Client: The target is a DUF2237 domain-containing protein from Acinetobacter: MSIHPDPNINRLNVLGEPLSSCCFDPITGYFRNGFCHTATTDLGQHTVCAQMTSEFLNYSQKVGNDLITPFPEAGFPGLKPGDFWCICVTRWVDAYQDGYAPPIKIQACHQAALSYVPLDVLMDYAV

The starting antibody Fv, with heavy (H:) and light (L:) chains each numbered sequentially and target residues left unprefixed, is: VH: QVQLLQSGAELVRPGASVTLSCKASGYTFIDYAIHWVKQTPVRGLDWIGAFDPFTNLVASNQKVKGRAILTADKSSSTAYMELRSLTSEDSAVYYCTRSTPETPLAVWGTGTTVTVSS VL: DVLMTQTPLSLPVSLGGQASISCRSSQSLVGSDGSGSLEWYLQKPGQSPKLLIYKVSNRFSGVPDRFSGSGSGTDFTLKISRVETEDLGVYYCFQFLRNTGTFGGGTKLEIK

This is the structural model for those sequences.
């Protein structure tokens, strides 16, 4: 993966605090810098740091968001239950509406997620 | 070197469908979104939509919602746009473009001319 | 949708002269991340468009420094100093907020 971090990305999380890291092993994020940063070019708005569950992973695969199959050419290792990953906010919202939303690391969710989902909904899934 | 090679000109009848292709080379295909842009002499450039081959997410202009179907074949590094229910207003040059992290329409394809005539 | 109004529609200029093209948006192009997102493109007849300026003021690789972009909020300007024949064509501004792109109507730069 050769996407470079955007040095001017807003660094606040959904709580209005400095954004915490999501995960460095595997290294996640749209910019592959371990943080759920985003940019206008990020079609998916990868702003939600989610902890993978078997239920969410299987659900995601069925709806066209395959997070299980490795894709080494893009630096994507394939995810297992327990892994943290910056996922697309709309994919999280869809899972929530269908009853499959995974837990989240609230401090690592970028404030831009609030354009798609209320804070109180996200807080119910905080780990 | 990054290149986007588009399929050749199309002559189609009104009401038909056409599928345009955009073969990418010189980079890892799923790393960046592919956008599609329409061009006519009267309206200039019009953004149609985008497809992210990593997430399979689609964004599209409301004017073409439901008529423009954006897909890709990851094994051949090729993006596709199917236009359905064609009218004479769909006669245009269509471009694919590739994003970078900093800008959505950085590298442009060669363009495909579509002519819709009865 | 964000509307992009580009003026003038046609801009005659002398070789070696200066050109200034305006682009106005119906809403601020500064996203919640604090960055502005406005691009400028040049298209010559029979060619694909080429990126000139991204994020308001950054020249794309290989673009001469006689091209400069400026502006903020809703008002943006592309300036071309010492216009050369290779600069002739149609210029477009473009924005991409909230996964929806919009081009300006275009400005044709031509020799007087």
């Amino acid at each position: 993966m050769s996407i470079h971090p955007d040095p001017n990305i807003n660094r606040l999380n959904v709580l209005g605090e400095p954004l915490s890291s999501c995960c460095f092993d595997p290294i996640t994020g749209y910019f592959r810098n371990g943080f759920c940063h985003t940019a206008t070019t990020d079609l998916g708005q990868h702003t939600v740091c989610a902890q993978m569950t078997s239920e969410f992973l299987n659900y995601s695969q069925k709806v066209g968001n395959d997070l299980i199959t490795p894709f080494p050419e893009a630096g994507f290792p394939g995810l297992k239950p327990g892994d943290f990953w910056c996922i697309c906010v709309t994919r999280w919202v869809d899972a929530y509406q269908d009853g499959y939303a995974p837990p989240i690391k609230i401090q690592a969710c970028h404030q831009a997620a609030l354009s798609y989902v209320p804070l109180d909904v996200l807080m119910d899934y905080a780990v | 070197q990054v290149q986007l090679l588009q399929s050749g000109a199309e002559l189609v009848r009104p009401g038909a469908s056409v599928t345009l292709s955009c073969k990418a080379s010189g980079y890892t295909f799923i790393d960046y979104a592919i956008h599609w842009v329409k061009q006519t002499p009267v309206r200039g450039l019009d953004w149609i939509g985008a497809f992210d081959p990593f997430t399979n997410l689609v964004a599209s202009n409301q004017k073409v919602k439901g008529r423009a179907i954006l897909t890709a074949d990851k094994s051949s590094s090729t993006a596709y746009m199917e236009l359905r229910s064609l009218t004479s207003e769909d006669s245009a040059v269509y471009y694919c473009t590739r994003s970078t992290p900093e800008t959505p329409l950085a590298v442009w394809g060669t363009g495909t001319t579509v002519t819709v005539s009865s | 949708d964000v509307l992009m109004t580009q003026t003038p529609l046609s801009l005659p200029v002398s070789l070696g002269g200066q050109a200034s093209i305006s682009c106005r948006s119906s809403q601020s192009l500064v996203g919640s991340d604090g960055s502005g997102s406005l691009e400028w493109y040049l298209q010559k007849p029979g060619q694909s468009p080429k990126l000139l300026i991204y994020k308001v003021s950054n020249r794309f690789s290989g673009v001469p420094d006689r091209f400069s972009g400026s502006g903020s909020g809703t008002d943006f300007t592309l300036k071309i100093s010492r216009v050369e024949t290779e600069d002739l064509g149609v210029y477009y501004c473009f924005q991409f907020l909230r996964n929806t792109g919009t081009f300006g109507g275009g400005t044709k730069l031509e020799i007087k």

Consultant: The structures and outcomes here all come from a predictive model, and real binding may differ.

Client: The first trial is H:T55->V/H:E102->L. What happens?

Consultant: Predicted affinity rises, and this becomes the current lead. In CDR-H2, valine keeps threonine's contact with C88 and its backbone hydrogen bond to R91. Position H:102, in CDR-H3, only grazes T41 before and after. Both side chains become less polar, which may make them easier to bury, but the contacts don't explain the gain.

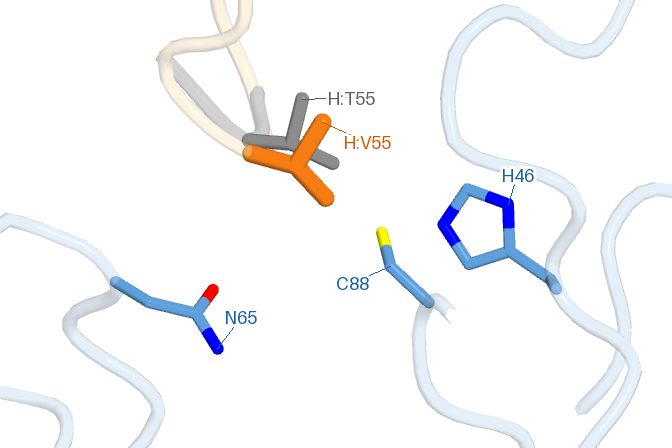
H:T55->V near H46, N65 and C88, with the old side chain gray, the new one orange and target residues blue. Each close-up shows one of several predicted models, with close polar atoms joined by dashes; the text goes by what most predictions agree on, which may be fewer bonds.

Client: What about H:I30->W/L:K55->Y?

Consultant: It ranks about the same, so the lead stays. The CDR-H1 tryptophan keeps isoleucine's contacts with F71 and A74 and adds E73, while H:K74 now meets F71. The CDR-L2 tyrosine reaches D6, where lysine had no steady partner. The aromatics find room but bring no net benefit.

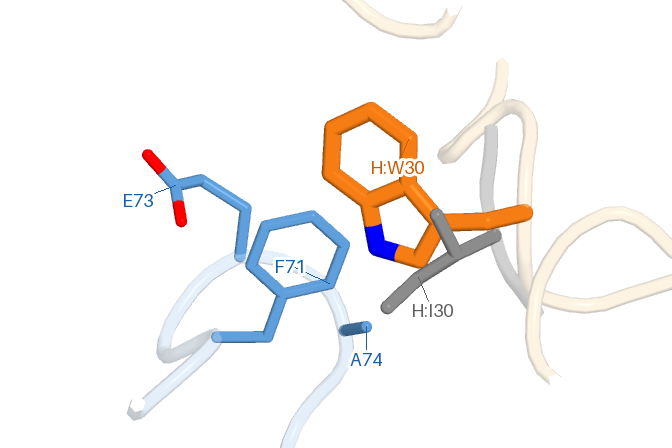
H:I30->W beside F71, E73 and A74.

Client: How does H:L102->E/H:P104->F do?

Consultant: The calculation disfavors it. The restored glutamate brushes T41, as leucine did. Phenylalanine lies against both T40 and T41, where proline met T41 alone. Returning a charge to CDR-H3 or adding bulk beside these threonines could be the cost.

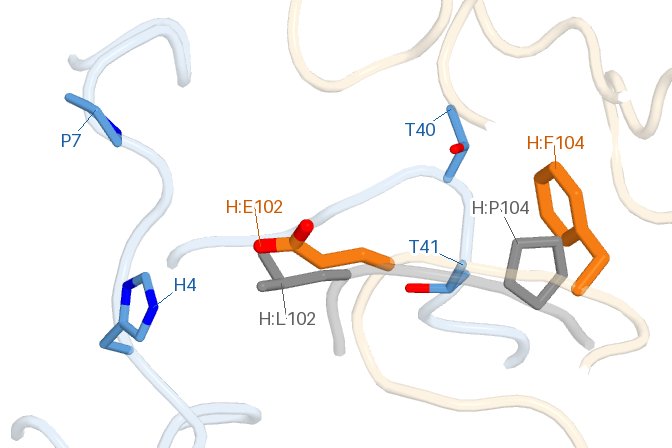
H:P104->F and H:L102->E with H4, P7, T40 and T41.

Client: And H:A50->P/L:S32->T/L:S35->G/L:S37->R?

Consultant: That gives a large predicted loss, with no reliable pose from which to read new contacts. In the lead, H:A50 rests on L43, L:S32 hydrogen-bonds to Q45, and L:S35 and L:S37 skim I9 and T40. Proline might distort the backbone beside L43, though the CDR-L1 mutations could also be responsible.

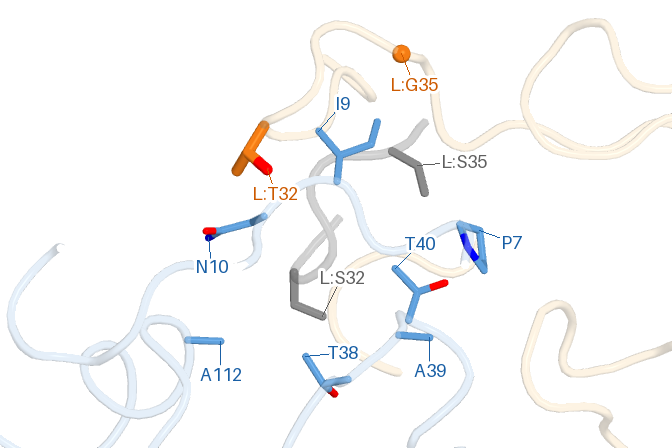
L:S32->T and L:S35->G overlaid on the lead's pose, near I9, N10, T38, A39 and T40.

Client: What comes of L:G31->A/L:S37->A/L:F96->W/L:L97->F?

Consultant: It is expected to be a weaker binder. In CDR-L3, tryptophan keeps the L43 contact and adds packing and a hydrogen bond to T40's backbone, but the other mutated positions lose their faint touch on T40. Elsewhere, H:T100 gains a backbone hydrogen bond to T41 and L:K55 a salt bridge with D6, while H:T28 leaves E73. The new bonds may reflect a shifted fit rather than a better one.

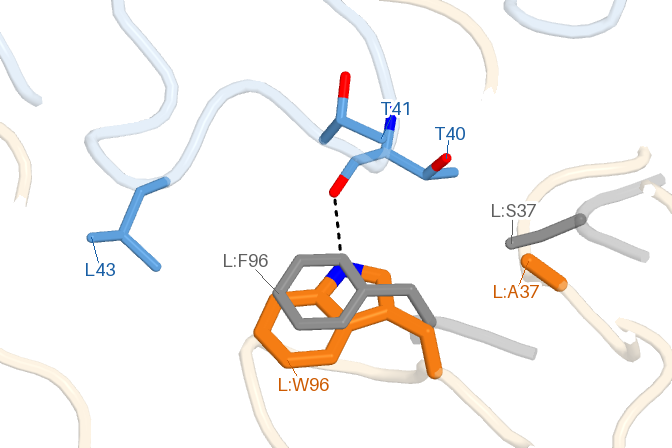
L:F96->W and L:S37->A with T40, T41 and L43.

Client: Where does H:V55->F/L:S37->D land?

Consultant: It ranks far worse, and the model cannot place the antibody with confidence. Valine sat against C88 with its backbone bonded to R91, and serine just reached T40. A site that accepts threonine and valine may be too tight for a phenyl ring, although the aspartate's share is unknown.

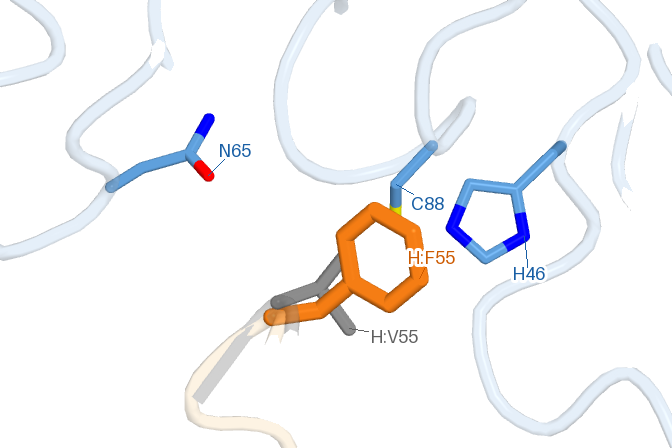
H:V55->F near H46, N65 and C88.

Client: Next is H:D31->M/H:T103->I.

Consultant: The calculation favors this pair, and it becomes the current lead. In CDR-H1, methionine settles against A74, which aspartate hardly reached. Isoleucine remains as marginal to T41 as threonine was. A flexible nonpolar chain suits alanine's methyl group, and dropping a negative charge near E73 may help, but neither mutation is tested alone.

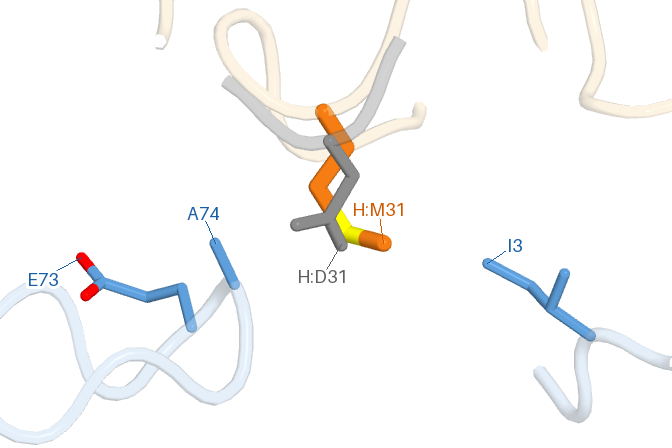
H:D31->M with I3, E73 and A74.

Client: What does H:A50->Y/H:D52->V do?

Consultant: Predicted affinity falls sharply, and no dependable pose emerges. Both original CDR-H2 residues lie against L43. Tyrosine probably takes space that this leucine needs, and valine removes a carboxylate that may help shape the binder's loop.

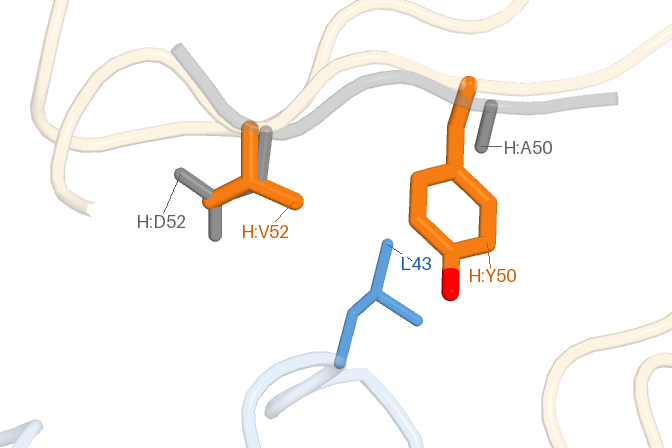
H:A50->Y and H:D52->V around L43.

Client: And H:P101->A/H:P104->D/L:S32->V/L:N99->Y?

Consultant: The result is a large predicted loss. Alanine keeps proline's F31 contact and backbone bond to T41 but loses I3. Aspartate trades packing on T41 for a hydrogen bond to T40, and L:V32 bonds through its backbone to Q111 where serine bonded to Q45.

Tyrosine still touches L43 but gives up asparagine's bond to that backbone, instead bonding to A39, D42 and Q45 and leaning on T40. Meanwhile, H:N56 loses its backbone bond to R91 and L:D33 leaves A39. The new polar contacts apparently fail to repay the disruption.

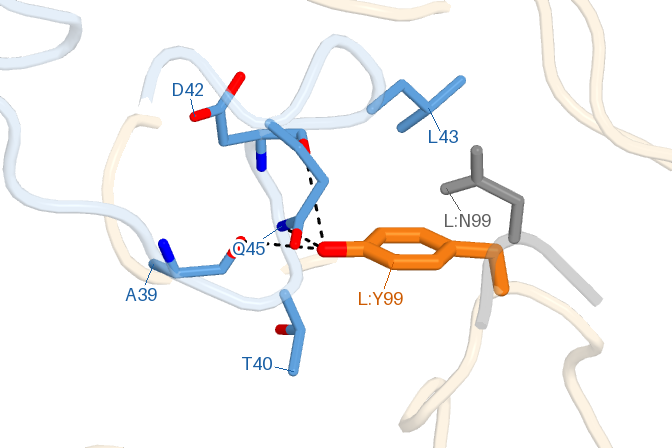
L:N99->Y among A39, T40, D42, L43 and Q45.

Client: How about H:L57->K/H:T100->L?

Consultant: This ranks worse. H:L57 sat loosely among L43, G44, C88, T90 and R91. Lysine hydrogen-bonds to T90 but brings a positive charge close to R91, a likely penalty. H:L100 only skims Y30 and T41, much as threonine skimmed T41. L:S37 gains a bond to T40, but H:A33 loses L43 and H:N56 loses its bond to R91.

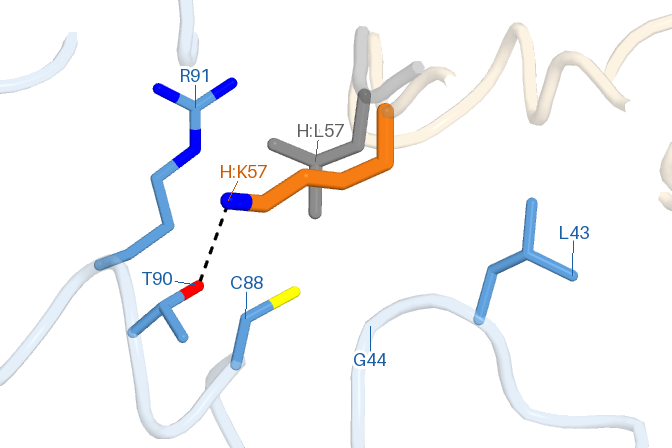
H:L57->K with L43, G44, C88, T90 and R91.

Client: What is the outcome of H:F54->R/H:L57->E/H:L102->S/L:S37->Y?

Consultant: A much weaker binder is expected, and its placement is too uncertain to interpret. In the lead, H:F54 nestles against F71 and F76 and H:L102 touches D6, while H:L57 and L:S37 make only light contact. Putting arginine against an aromatic patch is a plausible cause, though any of these mutations could contribute.

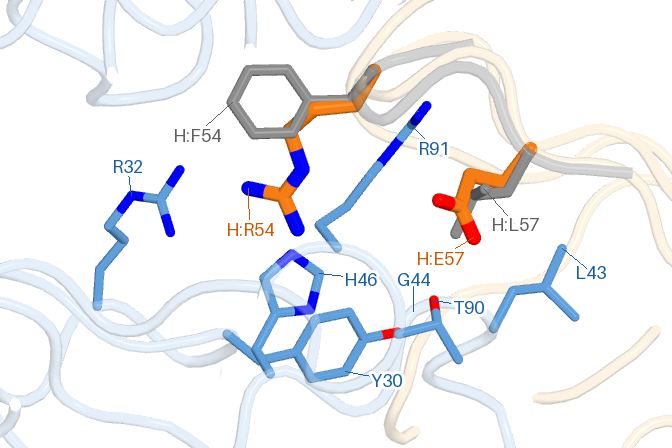
H:F54->R and H:L57->E overlaid on the lead's pose, with Y30, R32, L43, H46 and R91.

Client: What about H:T28->V/H:P101->L/H:P104->A/L:N58->D?

Consultant: It brings a predicted gain, and all these mutations carry forward in the current lead. H:L101 gives up I3 but lies against Y30 as well as F31, with backbone hydrogen bonds to Y30 and, as before, T41. Unlike proline, leucine has a backbone NH to donate, and its side chain suits aromatic rings.

H:A104 eases away from T41, H:V28 keeps the E73 contact, and position L:58 has no steady partner either way. H:L102 also gains F31, and L:S37 closes on T40. A better-seated CDR-H3 is a reasonable inference, though no single mutation can take the credit.

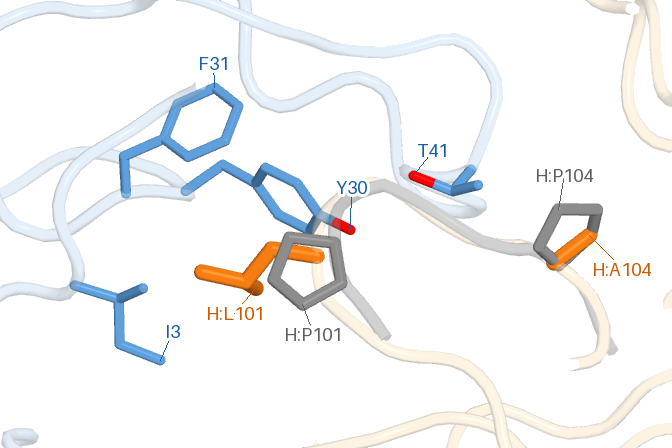
H:P101->L and H:P104->A with I3, Y30, F31 and T41.

Client: How does H:N56->Y/H:A104->Q fare?

Consultant: Predicted affinity drops. Asparagine bonded to G64's backbone and, through its own backbone, to R91, whereas tyrosine merely brushes both. Glutamine goes beyond alanine's light touch, pressing on T41 and hydrogen-bonding to T40, but H:L101 loses its bond to Y30. The bonds lost seem to matter more than those gained.

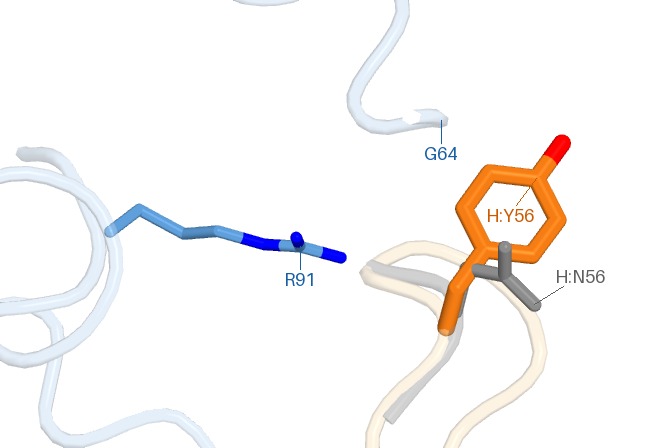
H:N56->Y beside G64 and R91.

Client: And H:A104->T/L:L97->Y?

Consultant: The ranking is essentially unchanged, and the lead is kept. Threonine grazes T41 as alanine did, while tyrosine loses leucine's faint contact with T40. Both positions seem peripheral with these side chains.

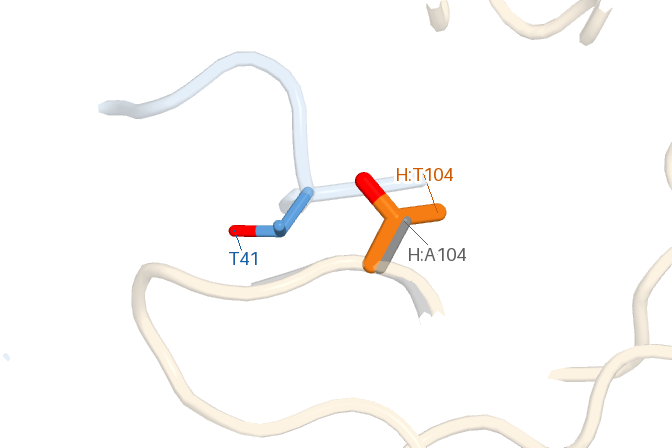
H:A104->T next to T41.

Client: What happens with L:G31->R/L:S32->A/L:G34->I/L:S37->E?

Consultant: The calculation has no clear preference, so the lead stands. Isoleucine reaches T38 and A112, where glycine skimmed I9 and N10, and L:F96 gains T40. Against that, positions L:32 and L:33 lose their backbone bonds to N10, L:D33 leaves A39, and positions L:31 and L:37 draw back from T40. CDR-L1 appears to trade hydrogen bonds for packing about evenly.

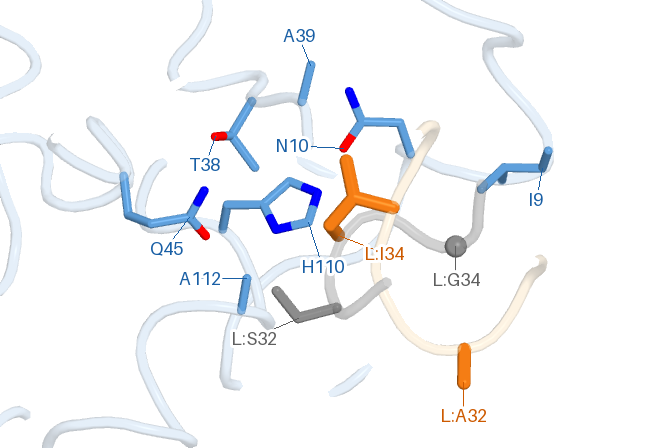
L:G34->I and L:S32->A with I9, N10, T38, A39 and A112.

Client: How does H:F54->L/L:S32->W/L:S35->M/L:F96->S rank?

Consultant: Far worse, with no trustworthy pose. It removes the ring of H:F54 from F76 and that of L:F96 from T41 and L43. It also enlarges L:S32, whose backbone bonded to N10, and L:S35, which grazed I9. Lost aromatic packing and crowding in CDR-L1 are both plausible causes.

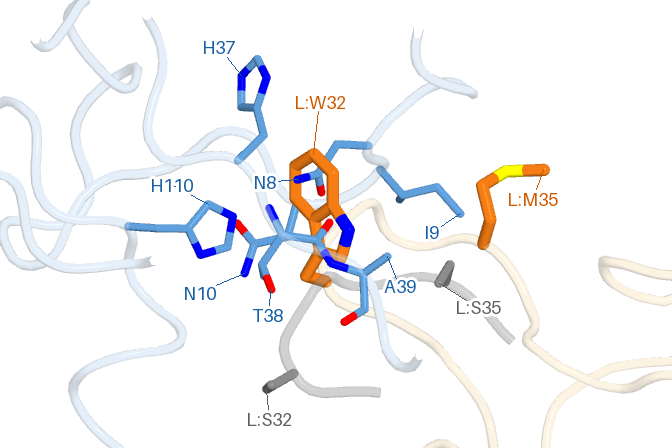
L:S32->W and L:S35->M overlaid on the lead's pose, near N8, I9, N10, T38 and A39.

Client: And H:L101->M/H:I103->A?

Consultant: Predicted affinity holds about level, so the lead remains. Methionine keeps the packing on Y30 and F31 and the backbone bond to T41, though not the one to Y30. Alanine skims T41 just as isoleucine did. This suggests that neither the Y30 bond nor bulk at H:103 is essential.

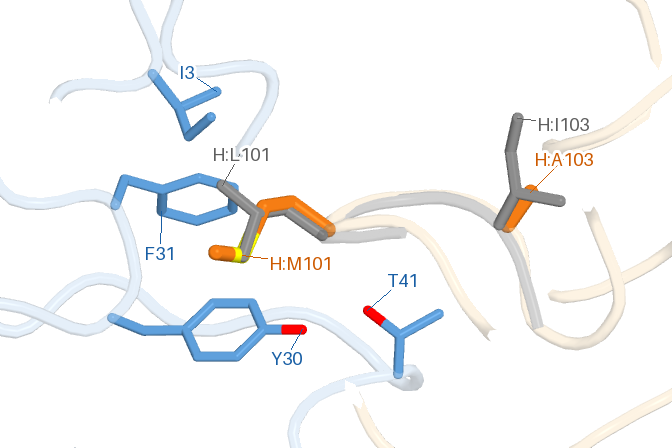
H:L101->M and H:I103->A with I3, Y30, F31 and T41.

Client: Which design is best overall, and what does this target want?

Consultant: The best carries H:T28->V/H:D31->M/H:T55->V/H:P101->L/H:E102->L/H:T103->I/H:P104->A/L:N58->D. It ranks far better than the start, with a confidently predicted interface: VH: QVQLLQSGAELVRPGASVTLSCKASGYVFIMYAIHWVKQTPVRGLDWIGAFDPFVNLVASNQKVKGRAILTADKSSSTAYMELRSLTSEDSAVYYCTRSTLLIALAVWGTGTTVTVSS VL: DVLMTQTPLSLPVSLGGQASISCRSSQSLVGSDGSGSLEWYLQKPGQSPKLLIYKVSDRFSGVPDRFSGSGSGTDFTLKISRVETEDLGVYYCFQFLRNTGTFGGGTKLEIK

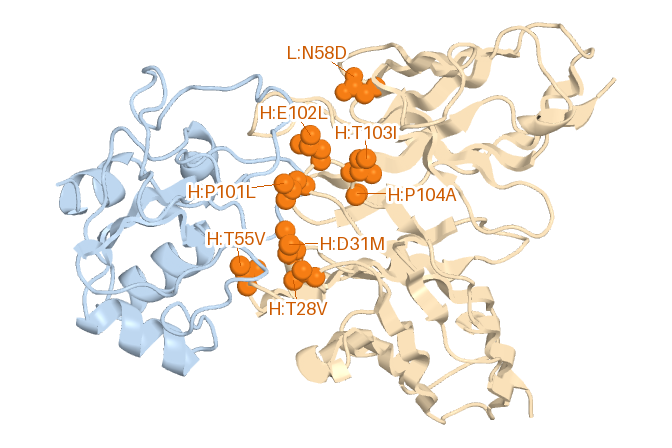
The whole final complex, with the target pale blue, the binder pale orange and side chains that differ from the start as orange spheres.

Consultant: The predictions favor nonpolar side chains against the target's loops: leucine or methionine at H:101 for Y30 and F31, leucine at H:102 for F31, and H:I30, H:M31 and H:F54 for the patch of F71, A74 and F76. They also favor keeping the residues around L43, namely small H:A50, H:D52, aromatic H:F96's light-chain counterpart in sequence position, L:F96, and L:N99, which bonds to its backbone. Compact H:V55 suits C88, and H:N56 supplies hydrogen bonds to G64 and R91. Small side chains suit H:104, while CDR-L1 allows some variation near N10.

Designs with bulk at H:50, H:55 or H:56, a charge at H:57, or the loss of H:F54 or L:F96 are all disfavored, though each of these comes with other mutations. Extra hydrogen bonds to T40 bring no predicted gain when established contacts are given up for them.